Q: The target is a response regulator from Geminicoccus, with this sequence: MRTTGRSTWLEGARVFIADDEVLIAFDLEATFQSVGAQVVGPWFTLPEALASAQRDHIDVAVLDFRLGTETTEPVAHLLMKRQIPFLFYSGQRLPELLSCRGHVLVEKPAMNDCLVQAVARLMPSP

The starting binder is a nanobody, numbered sequentially along its chain: QVQLQESGGGLEQPGGSLRLSCATSGVISGIRAMGWYRQAPGKQRELVATFLSDGRKEYADFVEGRFTISRDNAKNTVYLQMNGLRPEDTAVYYCHAAVRRPGRPYSEHYWGQGTQVTVSS

The two are predicted to dock like this:
Amino acid sequence: MRTTGRSTWLEGARVFIADDEVLIAFDLEATFQSVGAQVVGPWFTLPEALASAQRDHIDVAVLDFRLGTETTEPVAHLLMKRQIPFLFYSGQRLPELLSCRGHVLVEKPAMNDCLVQAVARLMPSP
Amino acid sequence: QVQLQESGGGLEQPGGSLRLSCATSGVISGIRAMGWYRQAPGKQRELVATFLSDGRKEYADFVEGRFTISRDNAKNTVYLQMNGLRPEDTAVYYCHAAVRRPGRPYSEHYWGQGTQVTVSS
């Protein structure tokens, strides 16, 4: 039942956010809340993100590639194991060796509508 | 519940300085970020500076090195030292806290009542 203007696909969805750039993280939070999603996080450190990725209910995730000096690859692996879809939202060019296979990369900065649509496309079809 | 009380606003001349304070009371455990937003008339509220629980600080680009956020852990107080004030800095400045409670996967956001900063020409 998804159409143009995919924002309604995220109504009630639990969107996990890990990004240690606070301005961006809170802007992402507000963006997804504005389309009816519930935000899990945002998480600013790898230990927090890992704890949440292990045990919280998550429908879709948005990951910065780095949290401080560490990467979110361990978070991505946990989400893959739980079959939770995710994308990377990063201003860094990802080395081929560090890329998680088969996952979407959205480069910063992106328009909020573009990011919402990219996340919505990750959700299972109703 | 977290309660935030700002102080230190006022009228200043361009190039002048002000120091804003934000006192925290209530249940202060779980504060993940604490800082300052501002809202000028007719504009959206925007982040100015924030202090993360791990000690990192972030500033909006428009700050351009003029403001410094700091925290006194003993007093549970966050400060914004504002130097090099410009007329464009005129706004209501709000203290903000993002809190995560144990067992909850989301942040709760708390706001102060705001303190007016006015920079005249």

All structures and changes in binding here are computed predictions, not measurements. What happens to binding when the binder carries p.Ala33Ser?

A: It probably deteriorates. Serine adds a hydroxyl to a small side chain in the binder's CDR1 loop. Neither version can be placed reliably on the target, so no contact explains the drop. The starting sequence remains the working design.

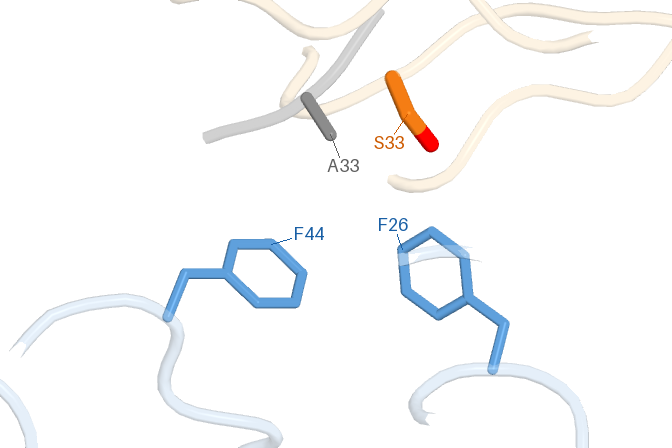
The p.Ala33Ser site, with the old side chain in gray, the new one in orange, and target Phe26 and Phe44 in blue. These views use one predicted model apiece and draw its polar contacts as dashes; the text goes by what most predictions agree on, which may be fewer bonds.

Q: Compare the p.Arg56Ser variant with the working design: which binds more tightly?

A: The working design, by prediction. This CDR2 position loses a long, positively charged side chain, though without a dependable pose its partners are unknown.

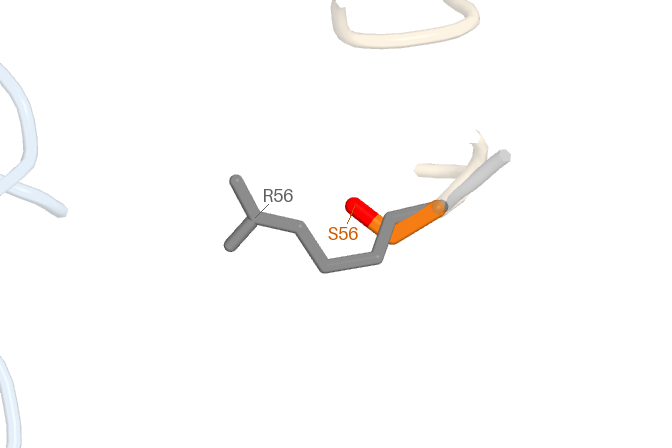
The p.Arg56Ser site, with the old binder laid onto the new pose and no target residue close enough to draw.

Q: Would p.Pro105Met likely compromise the binder's hold on the target?

A: Yes, it likely would. Replacing proline's rigid ring may loosen CDR3, but that is only an inference, since the docking is uncertain before and after.

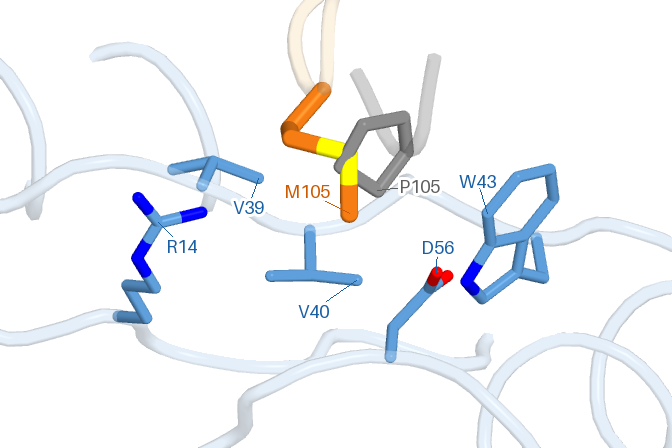
Substitution p.Pro105Met, with target Arg14, Val39, Val40, Trp43 and Asp56.

Q: Is binding gained or reduced with p.Thr50Ser?

A: Reduced, in the prediction. Serine keeps the hydroxyl at this CDR2 position and gives up a methyl group. Whether that methyl touches the target is unresolved in these models.

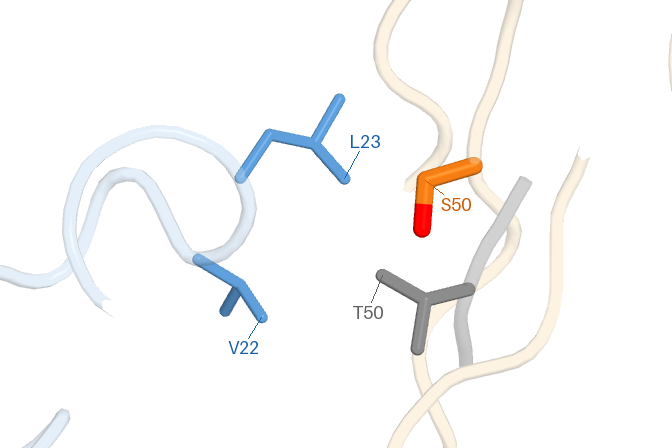
Substitution p.Thr50Ser, with target Val22 and Leu23.

Q: Is it true that p.His96Tyr would leave binding unaffected?

A: No, binding is expected to drop. Tyrosine puts a larger aromatic side chain at the base of CDR3, but there is no trustworthy complex to show why that hurts.

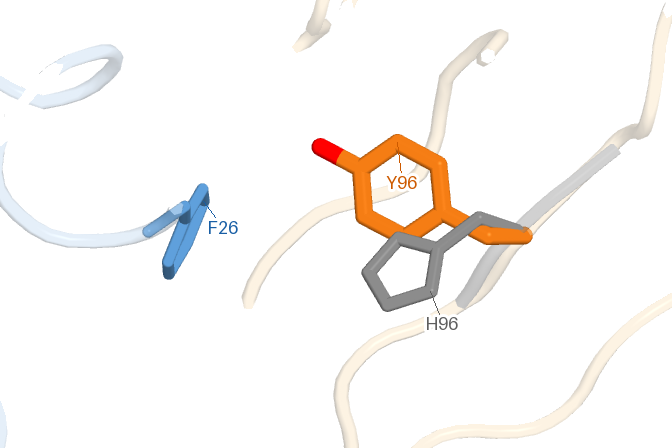
Substitution p.His96Tyr and target Phe26, with the old binder laid onto the new pose.

Q: What happens to binding with p.Pro105Ile?

A: It probably weakens, and the binder's placement stays unclear. Both flexible methionine and branched isoleucine fall short of proline, suggesting that hydrophobic bulk at this CDR3 position does not help the starting sequence.

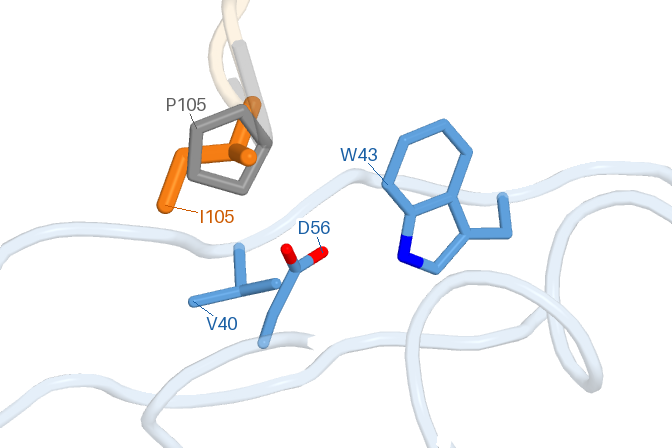
Substitution p.Pro105Ile, with target Val40, Trp43 and Asp56.

Q: Which binds more tightly, the p.His109Thr variant or the working design?

A: Neither; their predictions look equivalent, so histidine stays. A small polar side chain replaces a ring in CDR3, but a tie between two uncertainly docked designs says little about what the position needs.

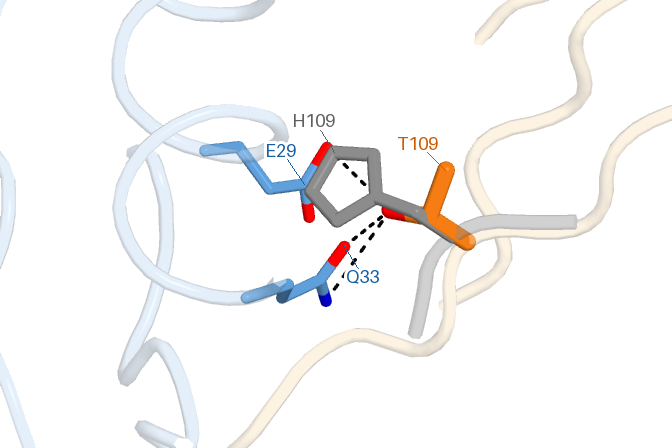
Substitution p.His109Thr and target Glu29 and Gln33, with the old binder laid onto the new pose.

Q: Would p.Asp54Arg be likely to weaken the hold?

A: Yes, probably. It turns a short, negative CDR2 side chain into a long, positive one. With no settled pose, the effects of size and charge cannot be separated.

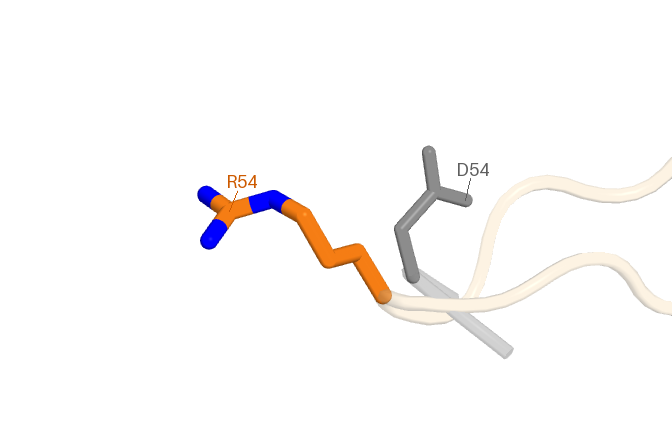
The p.Asp54Arg site, with the old binder laid onto the new pose and no target residue near enough to show.

Q: Does p.Arg56Glu gain or lose binding?

A: It is predicted to lose binding. Glutamate keeps some of arginine's length while reversing its charge, and the models again offer no reliable contacts to interpret.

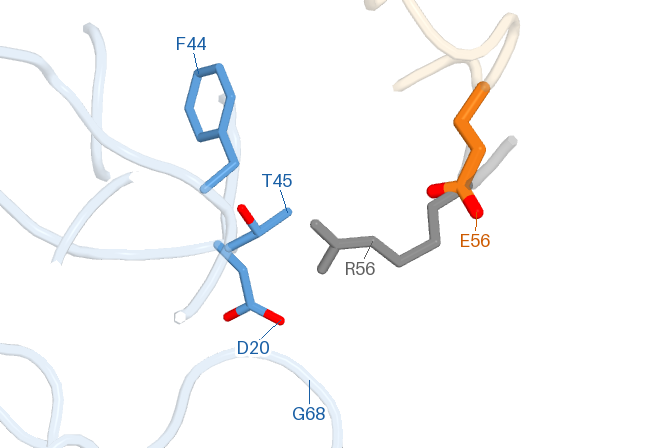
Substitution p.Arg56Glu, with target Asp20, Phe44, Thr45 and Gly68.

Q: Would p.Arg56Asp leave binding unaffected?

A: No, computed binding falls, with the docking still unresolved. Serine, glutamate and aspartate all do worse at binder position 56, which suggests that arginine's positive charge or reach is useful.

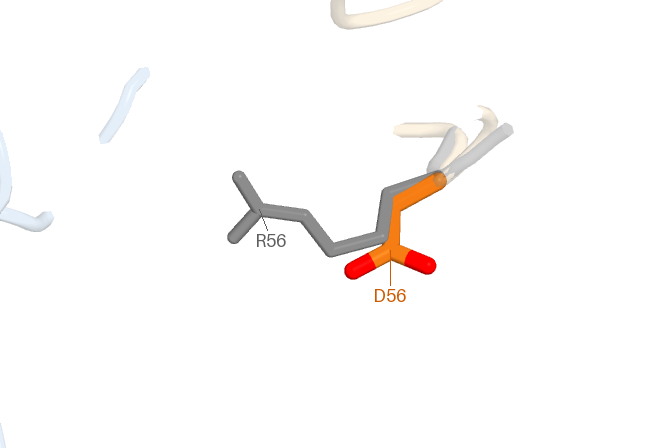
The p.Arg56Asp site, with the old binder laid onto the new pose and no target residue within drawing range.

Q: What happens when the binder carries p.Arg32Gln?

A: Binding probably improves greatly. Where the arginine version has no clear placement, this one docks convincingly. In CDR1, Gln32 hydrogen-bonds to the backbone of target Pro42 and rests against target Phe44. A shorter, neutral amide plausibly suits this mix of exposed backbone and aromatic surface better than a bulky charge. This becomes the working design.

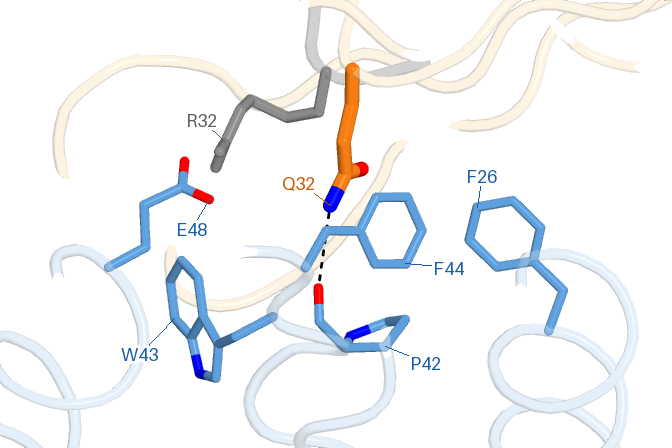
Substitution p.Arg32Gln, with target Phe26, Pro42, Trp43, Phe44 and Glu48.

Q: Add p.His109Arg and compare it with that working design: which binds more tightly?

A: The working design, by a wide predicted margin. Binder His109 lies against target Phe26 and hydrogen-bonds to target Glu29, whereas arginine leaves the binder without a credible pose. Although arginine could in principle pair with glutamate, the site may need a compact side chain to fit beside the aromatic ring.

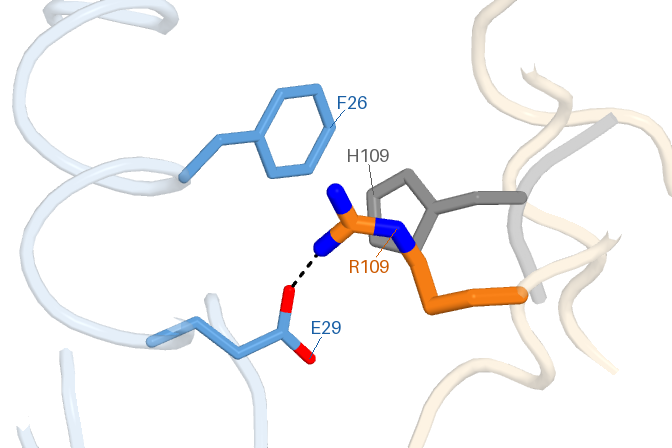
Substitution p.His109Arg, with target Phe26 and Glu29.

Q: Would p.Pro105Met compromise the hold now that the binder has Gln32?

A: Unlikely; the hold probably stays the same. Either residue makes a backbone-to-backbone hydrogen bond with target Gly41. Methionine also touches target Arg14, Val40 and Asp56, yet the extra contact brings no evident benefit, so proline stays. The same substitution is unfavorable in the starting sequence, showing that its effect depends on the rest of the binder.

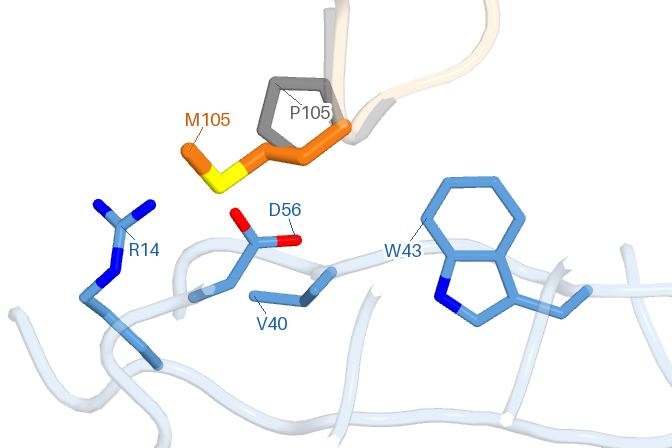
Substitution p.Pro105Met, with target Arg14, Val40, Trp43 and Asp56.

Q: Is binding gained or reduced with p.Leu52Tyr?

A: Sharply reduced, according to the prediction. Leu52 in CDR2 nestles against target Val22 and Phe44, and with tyrosine the binder no longer docks reliably. The larger, hydroxyl-tipped ring may be too bulky or too polar for this hydrophobic patch. Leucine stays.

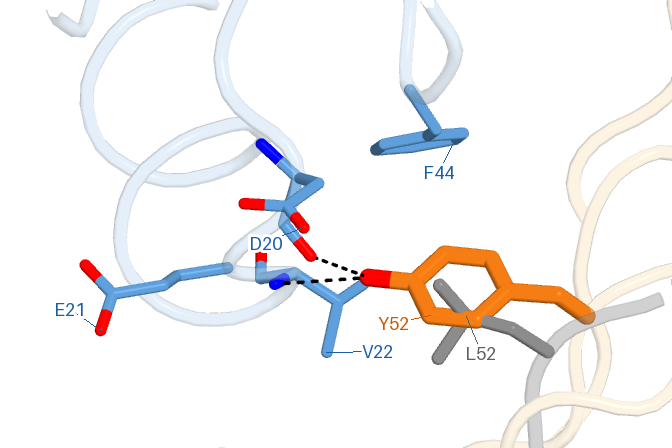
Substitution p.Leu52Tyr, with target Asp20, Glu21, Val22 and Phe44.

Q: Is it true that p.Glu58Asn would make no difference to binding?

A: No, binding is expected to drop. Glu58 in CDR2 sits against target Glu21 and Val22 and hydrogen-bonds to the backbone of target Val22 and Leu23. Asparagine only grazes target Asp20 and Val22. Being one carbon shorter, it probably cannot reach the backbone at the start of that helix, and it is not kept.

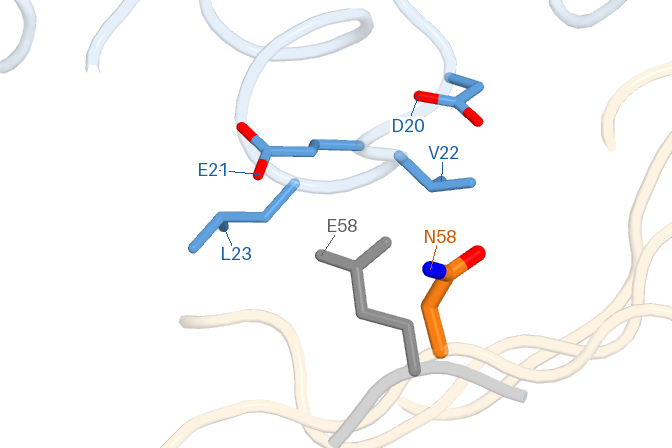
Substitution p.Glu58Asn, with target Asp20, Glu21, Val22 and Leu23.

Q: How does binding respond to p.Ser107Leu?

A: It probably improves a great deal. Ser107 in CDR3 merely brushes target Phe26, Glu29, Gly41 and Pro42, while leucine presses against Phe26 and Pro42, apparently filling a hydrophobic space. Elsewhere, binder Pro105 gains contact with target Trp43 and Asp56, and binder Gln32 loses its packing against target Phe44. Leu107 joins Gln32 in the working design.

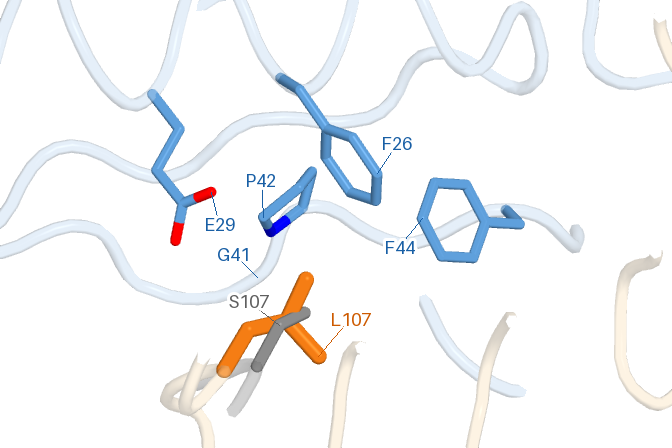
Substitution p.Ser107Leu, with target Phe26, Glu29, Gly41, Pro42 and Phe44.

Q: Between this working design and its p.Glu58Gln variant, which binds more tightly?

A: The variant is predicted to, and it is carried forward. Glutamine keeps the packing and backbone hydrogen bond with target Val22, trades the bond to target Leu23 for one to the backbone of target Asp20, and gives up packing against target Glu21. It has glutamate's reach, but its amide can donate hydrogen bonds and brings no negative charge to this acidic loop, which may explain the gain. Binder Gln32 also regains target Phe44, while binder Arg100 and Pro105 lose packing against target Gly41 and Asp56, respectively.

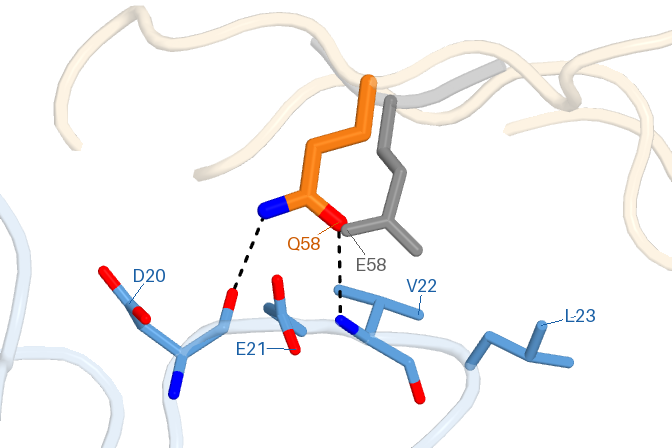
Substitution p.Glu58Gln, with target Asp20, Glu21, Val22 and Leu23.

Q: Which design comes out best overall?

A: The one carrying p.Arg32Gln + p.Glu58Gln + p.Ser107Leu. It is predicted to bind far better than the start, with a confidently modelled interface. Its sequence is: QVQLQESGGGLEQPGGSLRLSCATSGVISGIQAMGWYRQAPGKQRELVATFLSDGRKQYADFVEGRFTISRDNAKNTVYLQMNGLRPEDTAVYYCHAAVRRPGRPYLEHYWGQGTQVTVSS

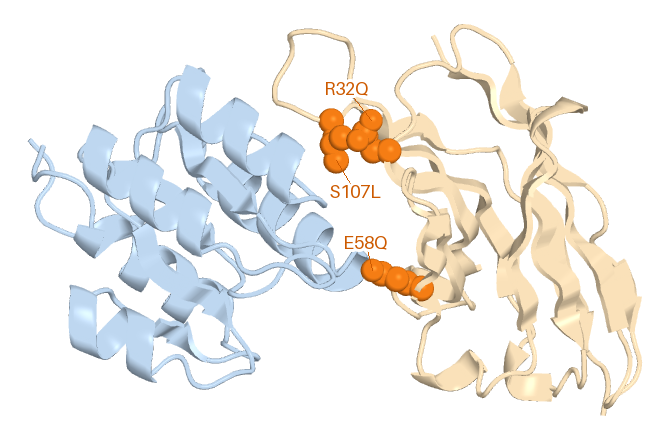
The whole final complex, with the target in pale blue, the binder in pale orange, and the side chains changed from the start as orange spheres.

Q: What does this target want from a binder?

A: The predictions favor well-fitted cover for its hydrophobic surface. Binder His96, Ala98, Leu107 and His109 gather around target Phe26, with leucine much preferred to serine at 107 and His109 also bonding to target Glu29. Binder Thr50 and Leu52 cover target Val22, Leu52 and Gln32 meet target Phe44, and the binder's framework Leu47 meets target Leu23.

They also favor polar groups that reach the target's backbone. Binder Gln58 bonds to it at Asp20 and Val22, binder Arg100 at Gly41 and Pro42, and the main chain of binder Pro105 at Gly41. Binder Arg56 bonds to the backbone of target Phe44 and forms a salt bridge with target Asp20. That may be why its replacements fare poorly, although those comparisons lack reliable poses.

The predicted preference is therefore for neutral glutamines at binder positions 32 and 58, leucines at 52 and 107, arginine at 56 and histidine at 109. The choices to avoid are arginine at 32 or 109, tyrosine at 52, the shorter asparagine at 58, and small or acidic side chains at 56.